Client: My target is a DUF1488 domain-containing protein from Paraburkholderia sp. PGU19, possibly just one domain of it: MAASNELRIMRRGGDLFFNHVYDDTILMIQVTHECLADVFGSEGAPDQDVKTLQANLSAIVKVATEKALRGEASPIRVTVADF

My starting design is a 94-residue minibinder: MSRLSPEEKERRLRRIAEEAGRELKALGIKAMHFVVKAPGDGEARIEIPVREDGEVEVRILDEEEFARASDEDFREGLDFLRDTVERAKRERRR

Folding the sequences together gives this model.
């Protein structure tokens, strides 16, 4: 069942992608599989990865927007190294 | 394997972006970035600047990767674009 306010998440190669409105731009953010597992404790199943992303969305977005401010182009990649 | 020509993919992308342009302008959005997946680890980066009059420009930064996208990956990209615009509308309320 799709909730009307649910964040749309696209999976590719284990990584998760979503769009985020930042200031006057819509950015694409990519979170690596390893980041979800090693930083945020996901056990690695696809639904666990999505739940982990949603539970830690604020921290992920904070890192992504900081990287965008430094001039990184979309997709903004959030990795283990960012924590 | 893609069955849509690159020209048809571009036409569909431009139509959806043009439909979105007034909505994006009303939200104060001046640009949208997204990707369309391509074979291997490839991706086609797409920028959609929105002019003050609501007209859009569709800039395909990685044309070869865009042409190589499967029909499924292309359609997923368009759905993602549409859903993102709709969610932004609900969050910002005009």
């Amino acid at each position: 069942m799709a909730a009307s306010n649910e964040l749309r998440i696209m999976r590719r190669g284990g990584d998760l992608f979503f769009n985020h409105v930042y200031d006057d731009t819509i950015l694409m953010i990519q979170v690596t599989h390893e980041c979800l597992a090693d930083v945020f404790g996901s056990e690695g199943a696809p639904d666990q990865d999505v739940k982990t992303l949603q539970a830690n969305l604020s921290a992920i977005v904070k890192v992504a927007t900081e990287k965008a401010l430094r001039g990184e182009a979309s997709p903004i990649r959030v990795t283990v190294a960012d924590f | 394997m893609s069955r849509l020509s690159p020209e048809e993919k571009e036409r569909r992308l431009r139509r959806i972006a043009e439909e979105a342009g007034r909505e994006l302008k009303a939200l104060g959005i001046k640009a949208m970035h997204f990707v369309v997946k391509a074979p291997g680890d490839g991706e086609a980066r797409i920028e959609i600047p929105v002019r003050e009059d609501g007209e859009v420009e569709v800039r395909i930064l990685d044309e070869e990767e865009f042409a190589r996208a499967s029909d499924e990956d292309f359609r997923e990209g368009l759905d993602f674009l549409r859903d993102t615009v709709e969610r932004a509308k609900r969050e910002r309320r005009r």

How does it sit?

Consultant: Every structure and binding effect here is computed rather than measured. The binder's first strand pairs with the target through backbone hydrogen bonds to Asp24 and Ile26. Its third helix lies across target Arg8, Met10 and Asn19, and its second strand reaches target Pro75.

Client: What does F80Y+D83G+R87K do to that helix?

Consultant: Binder Phe80 nestles among target Arg8, Ile9, Met10, Phe18, Asn19 and Met28. Binder Asp83 forms a salt bridge with target Arg8, and Arg87 hydrogen-bonds to the target's Asn19 backbone. The variant ranks lower than the start, with no reliable pose. Losing the salt bridge could contribute, but the edits cannot be separated.

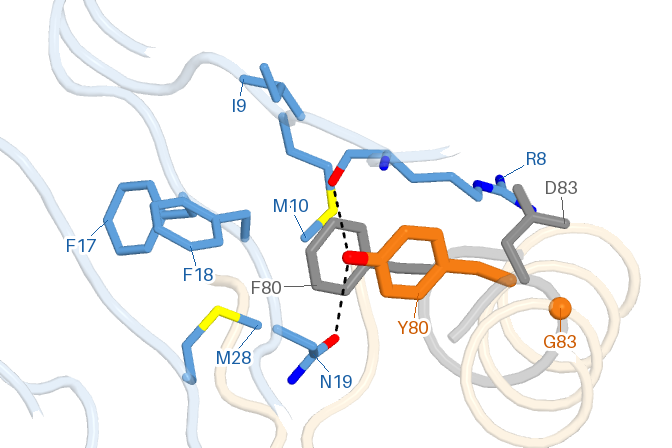
F80Y and D83G near target Arg8, Met10 and Asn19, with old side chains gray, new ones orange and target residues blue. The close-ups each come from a single predicted structure, whose polar contacts are dashed; the description keeps to bonds found in a majority of the models.

Client: And A38Y, where the alanine's backbone bonds to target Arg12?

Consultant: Predicted affinity decreases, and the docking becomes uncertain. A bulky ring may not fit beside that bond.

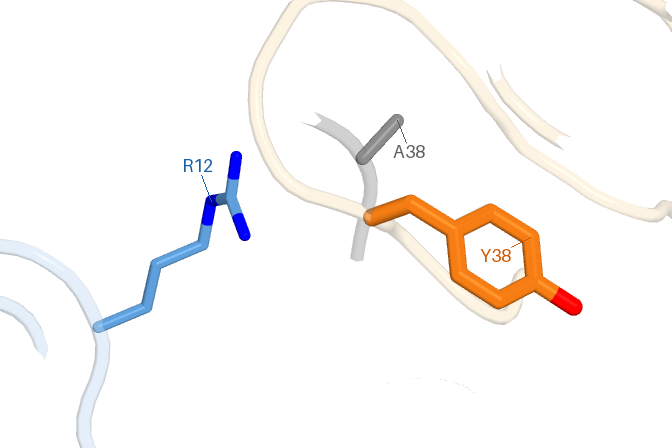
A38Y beside target Arg12, overlaid on the earlier pose.

Client: Binder Phe34 only grazes target Met28. What about F34V?

Consultant: It scores below the start and finds no convincing pose. So faint a contact explains little; the ring may instead support the binder's fold.

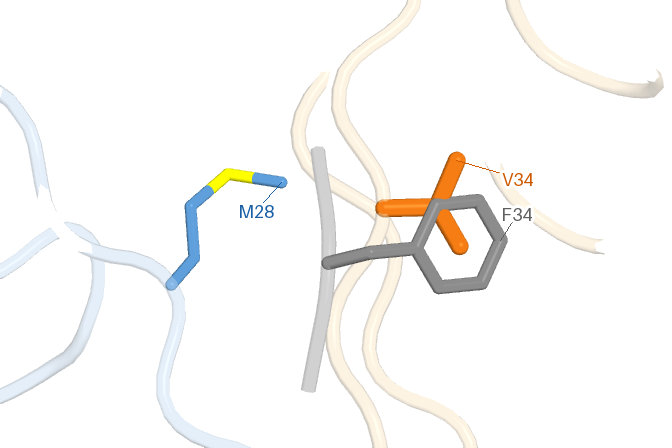
F34V near target Met28.

Client: What of K37M? That strand lysine rests against target Met10 and Arg12.

Consultant: A predicted gain makes this the running best. Met37 keeps both contacts and adds target Phe17, while binder Asp73 gains a salt bridge to target Arg12. Methionine probably suits this greasy patch by keeping lysine's reach without placing a positive charge beside arginine.

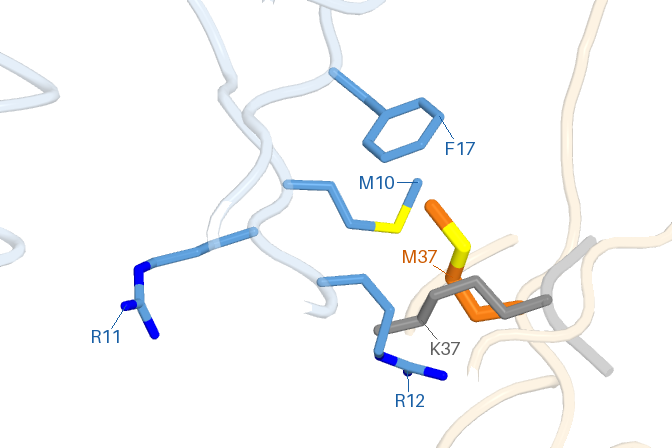
K37M with target Met10, Arg12 and Phe17.

Client: Building on that, M37L+R45I+E76R?

Consultant: Besides Met37, this replaces binder Arg45, which leans on target Pro75, and Glu76, which touches target Met10. The variant ranks far lower, without a dependable pose. Branched side chains might fit poorly, or the new arginine might repel the target's arginines.

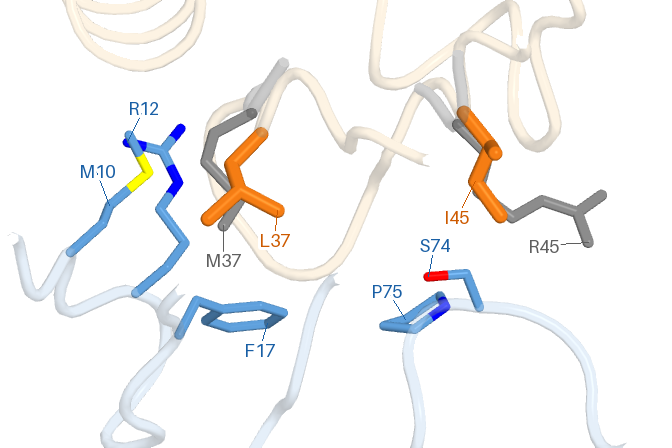
M37L and R45I near target Met10, Phe17 and Pro75.

Client: How does F80W fare in the phenylalanine's pocket around target Met10 and Met28?

Consultant: By the model, it is less likely to bind. Trp80 reaches target Phe17 and hydrogen-bonds to Asn19, but leaves Ile9 and Phe18. Binder Asp73 loses its salt bridge and Arg87 its hydrogen bond, suggesting that the larger ring displaces the helix.

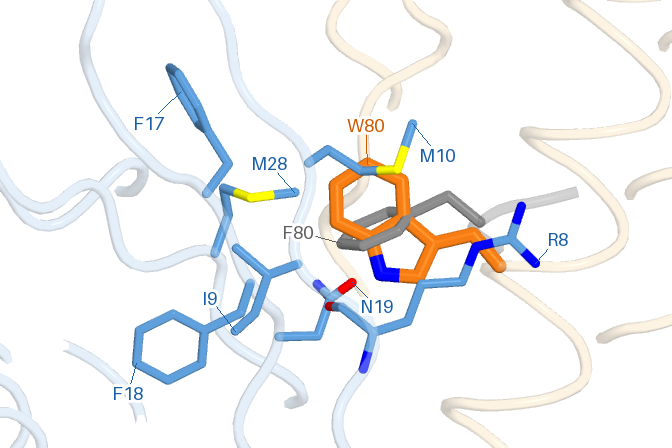
F80W among target Met10, Phe17, Asn19 and Met28.

Client: Binder Arg87 touches target Leu7 and bonds to the Asn19 backbone. What happens with R87A?

Consultant: The predicted loss is large. Alanine makes no lasting contact, and binder His33 also loses its backbone bond to target Asn19. Arginine's long reach seems to secure this end of the helix.

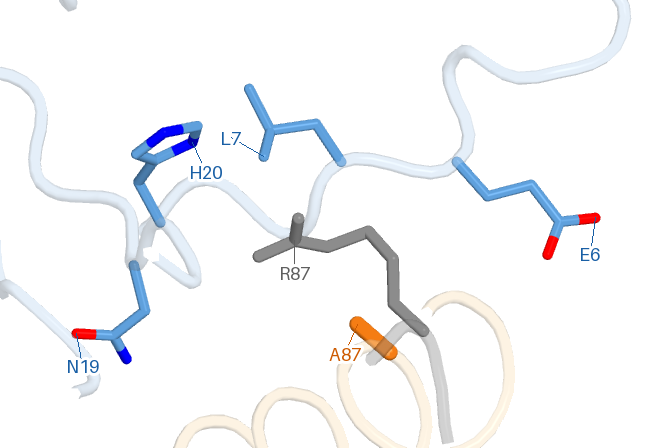
R87A near target Leu7 and Asn19.

Client: And D83P, at the salt bridge to target Arg8?

Consultant: It scores far below the running best, with no trustworthy pose. Proline removes the charge and tends to kink helices, and either could be responsible.

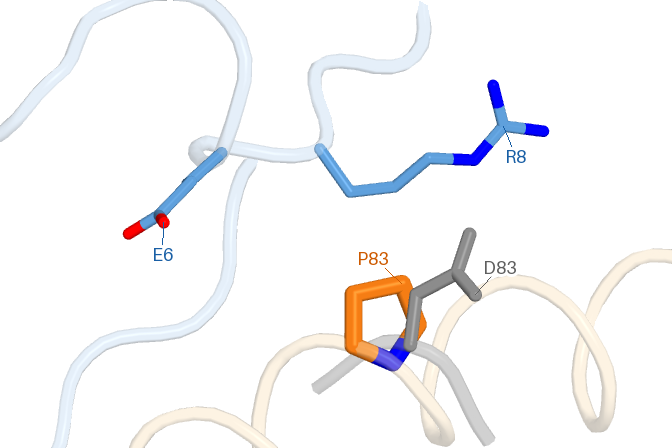
D83P near target Glu6 and Arg8.

Client: Next is E43N+G77Q+F80M.

Consultant: Binder Glu43 brushes target Phe17 and Pro75, Gly77 has no regular partner, and Phe80 fills its pocket. Predicted affinity decreases sharply. Asn43 meets target Pro75 and Gln77 meets Met10, but Met80 holds only Arg8, Met10 and Phe18. Binder His33 also loses its bonds to target Asn19 and Ser74. The interface may shift, though no single edit can be blamed.

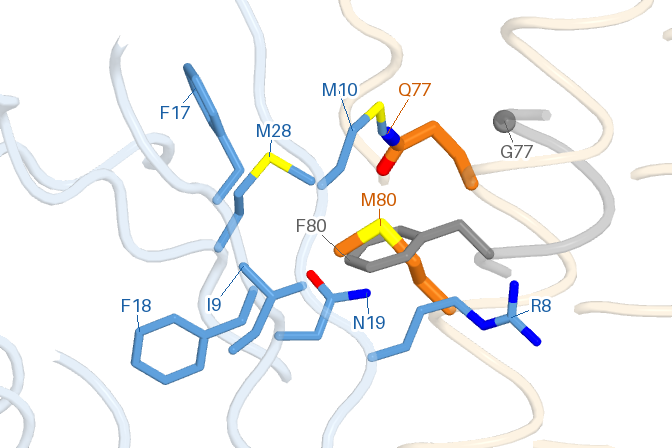
F80M and G77Q near target Arg8, Met10 and Phe18.

Client: What about F80Y alone, in that pocket by target Phe18 and Met28?

Consultant: It ranks far lower, and its placement is unreliable. Tyrosine adds only a hydroxyl, so the pocket may lack room or a partner for a polar tip.

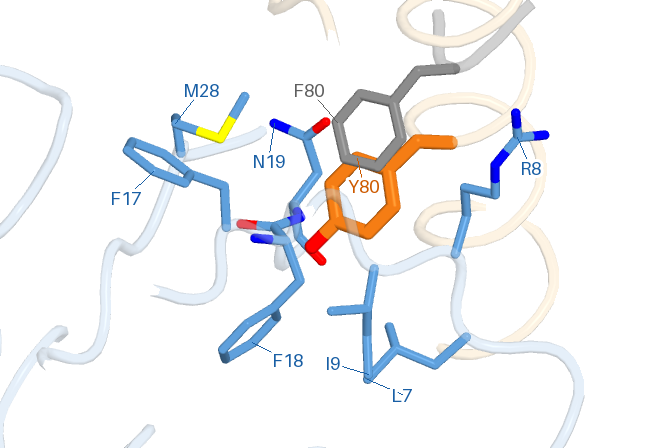
F80Y near target Phe18, Asn19 and Met28, overlaid on the earlier pose.

Client: And E43W, where the glutamate skims target Phe17 and Pro75?

Consultant: Predicted affinity increases, and this becomes the running best. Trp43 lies against target Phe17, Gln30 and Pro75, while binder Asp41 picks up target Arg12 and Gly13. The broad ring probably covers nonpolar surface that glutamate leaves exposed.

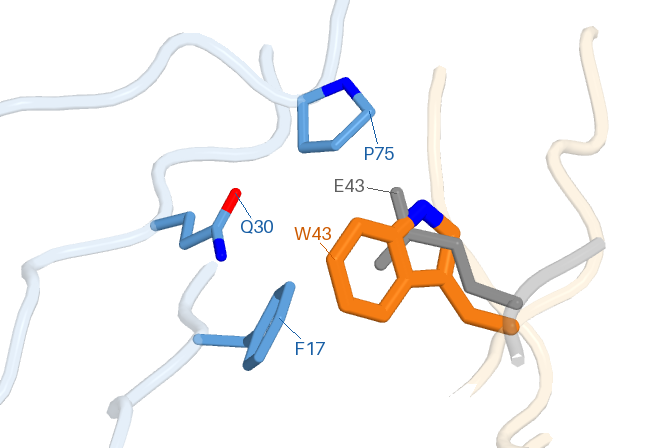
E43W with target Phe17, Gln30 and Pro75.

Client: From there, M37Q+E76K+R87H?

Consultant: Binder Met37 contacts target Met10, Arg12 and Phe17; Glu76 contacts target Met10; and Arg87 holds target Leu7 and Asn19. The result is a large predicted loss. Gln37 bonds to the target's Arg11 backbone but gives up Phe17, Lys76 loses contact, and His87 bonds to target Asn5 instead. The new hydrogen bonds apparently cannot repay what is lost.

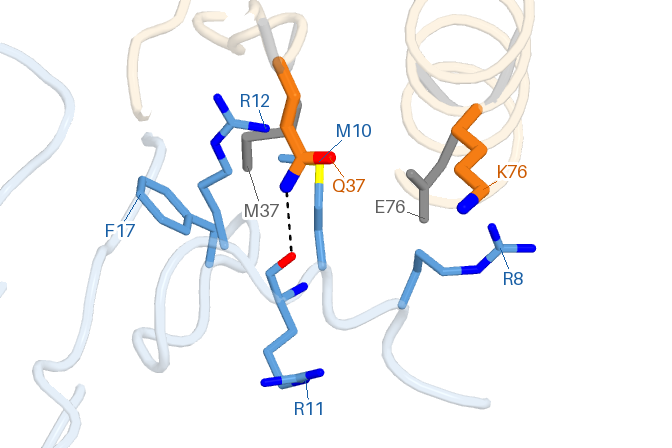
M37Q and E76K near target Met10, Arg11 and Phe17.

Client: What about W43N+F80M+R87M?

Consultant: These replace the tryptophan on target Phe17, the phenylalanine in the pocket and the arginine at target Asn19. The variant is much less likely to bind, by the model. Asn43 loses contact, Met80 keeps only target Arg8 and Met10, and Met87 rests on target Asn19, His20 and Val21 without the hydrogen bond. Weakening several anchors together is a plausible cause.

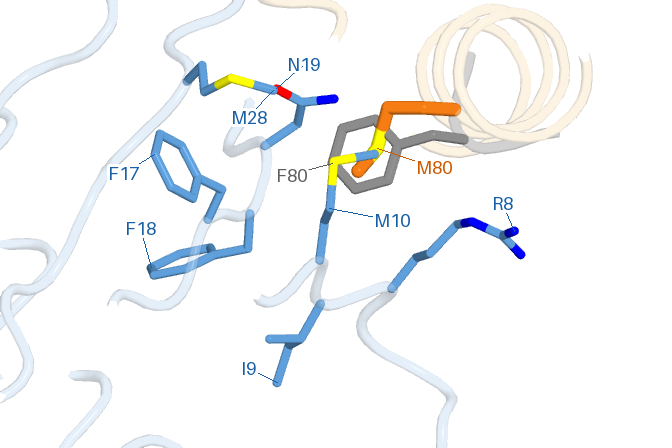
F80M near target Arg8, Met10 and Met28.

Client: And H33K+D73E+A88G?

Consultant: Binder His33 bonds through its backbone to target Asn19 and Ile26 and touches Ser74. Binder Asp73 pairs with target Arg12, and Ala88 just reaches target Val21. This scores far below the running best, with no settled pose. Glycine might loosen the helix, or lysine might suit the site poorly; the cause is unresolved.

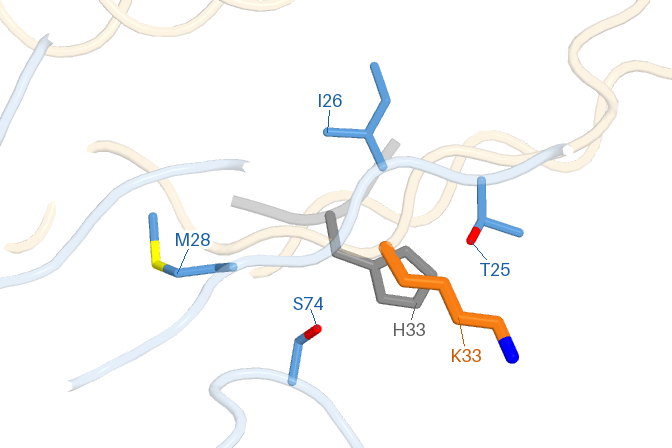
H33K near target Thr25, Ile26 and Ser74.

Client: How about A20K+H33F+F80M?

Consultant: Binder Ala20, in the first helix, has no steady target contact; His33 sits by target Ser74, and Phe80 occupies the pocket. The variant ranks higher and is carried forward. Phe33 keeps the backbone bonds and the Ser74 contact, adding target Thr25. Met80 touches target Arg8, Met10 and Asn19, binder Asp79 gains target Arg8, and Lys20 stays off the interface. Better packing by Phe33 is plausible, but no edit is isolated, and Met80 also appears in losing variants.

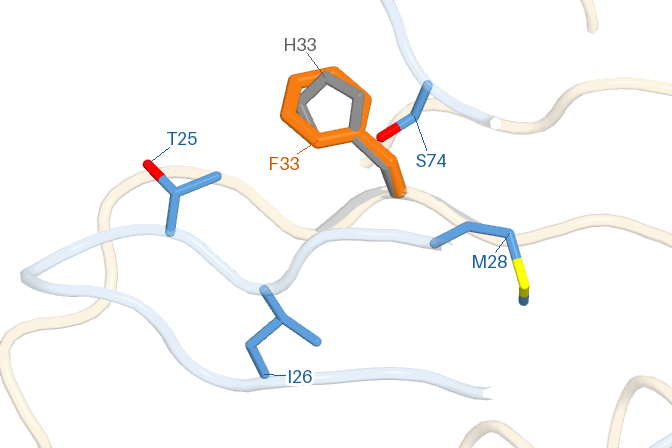
H33F with target Thr25, Ile26 and Ser74.

Client: On that design, A31S+R45T+R87T?

Consultant: Binder Ala31 pairs with the target's Ile26 backbone, Arg45 lies on target Pro75, and Arg87 now touches just target Leu7. Predicted affinity decreases. Ser31 and Thr45 preserve their contacts, but Thr87 loses touch, binder Asp79 leaves target Arg8, and Met80 trades target Asn19 for Met28. A shorter residue 87 may contribute, as with R87A.

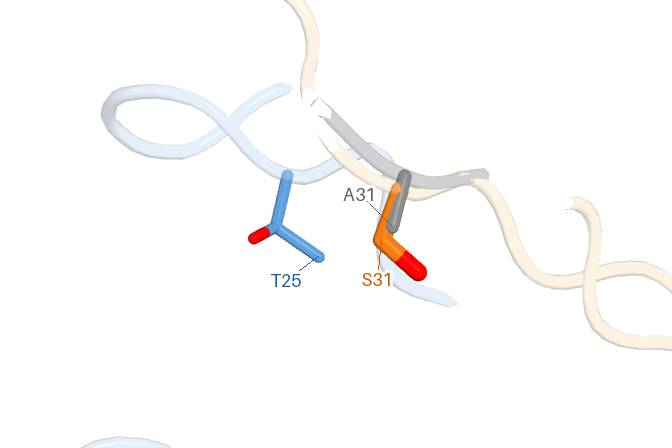
A31S beside target Thr25.

Client: And A31L, at that same backbone pairing with target Ile26?

Consultant: It ranks about level, so Ala31 stays. Leu31 keeps the bond and adds another to the target's Asp24 backbone. This position seems to work mainly through its backbone, gaining little from a larger side chain.

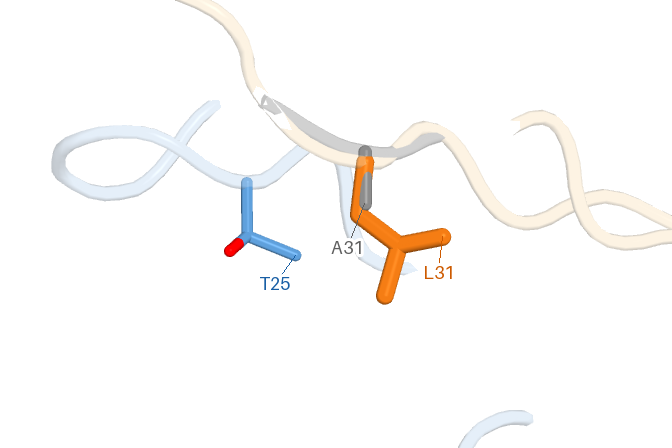
A31L beside target Thr25.

Client: Binder Leu24, in the first helix, hardly meets target Ile26. What does L24D do?

Consultant: It brings a large predicted loss. Asp24 in the binder makes no stable target contact. The interface hardly explains this; a charge replacing leucine may disturb the binder's core.

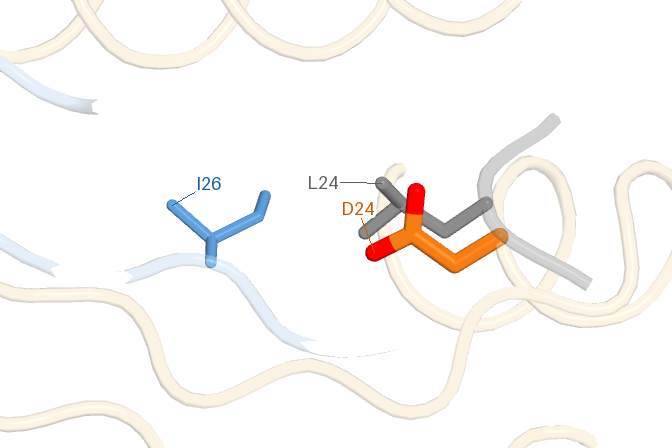
L24D near target Ile26.

Client: Which design is best overall?

Consultant: The one carrying A20K+H33F+K37M+E43W+F80M, which ranks far higher than the start and has a confidently predicted interface: MSRLSPEEKERRLRRIAEEKGRELKALGIKAMFFVVMAPGDGWARIEIPVREDGEVEVRILDEEEFARASDEDFREGLDMLRDTVERAKRERRR

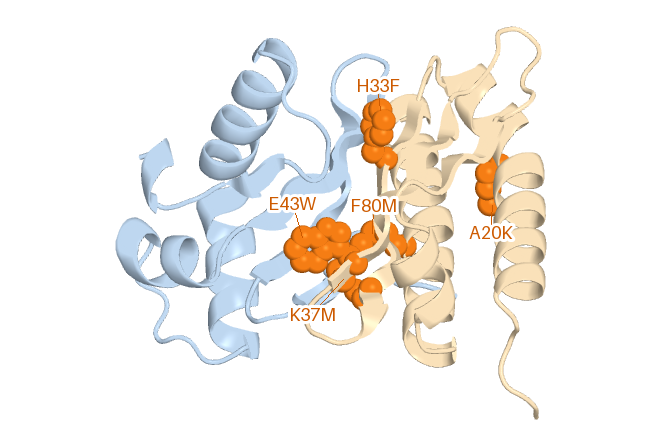
The final complex, with the target pale blue, the binder pale orange and the changed side chains as orange spheres.

Client: So what does this target want from a binder?

Consultant: The predictions favor a binder strand whose residues 30 to 33 pair with the target's backbone at Asp24 and Ile26, with nonpolar side chains covering the neighboring surface. The clearest gains come from binder Met37, by target Met10 and Phe17, and Trp43, over target Phe17 and Gln30. Phenylalanine at 33 has support only in combination.

Along the binder's helix, they favor keeping Asp73 and Asp83 opposite target Arg12 and Arg8, Thr84 bonded to target Asn19, and a long arginine at 87. Position 80 takes phenylalanine, or methionine in the right company.

They argue against tyrosine or tryptophan at binder position 80, tyrosine at 38, proline at 83 and shorter residues at 87. They also favor retaining binder Leu24 and Phe34, which scarcely touch the target but may hold the fold together.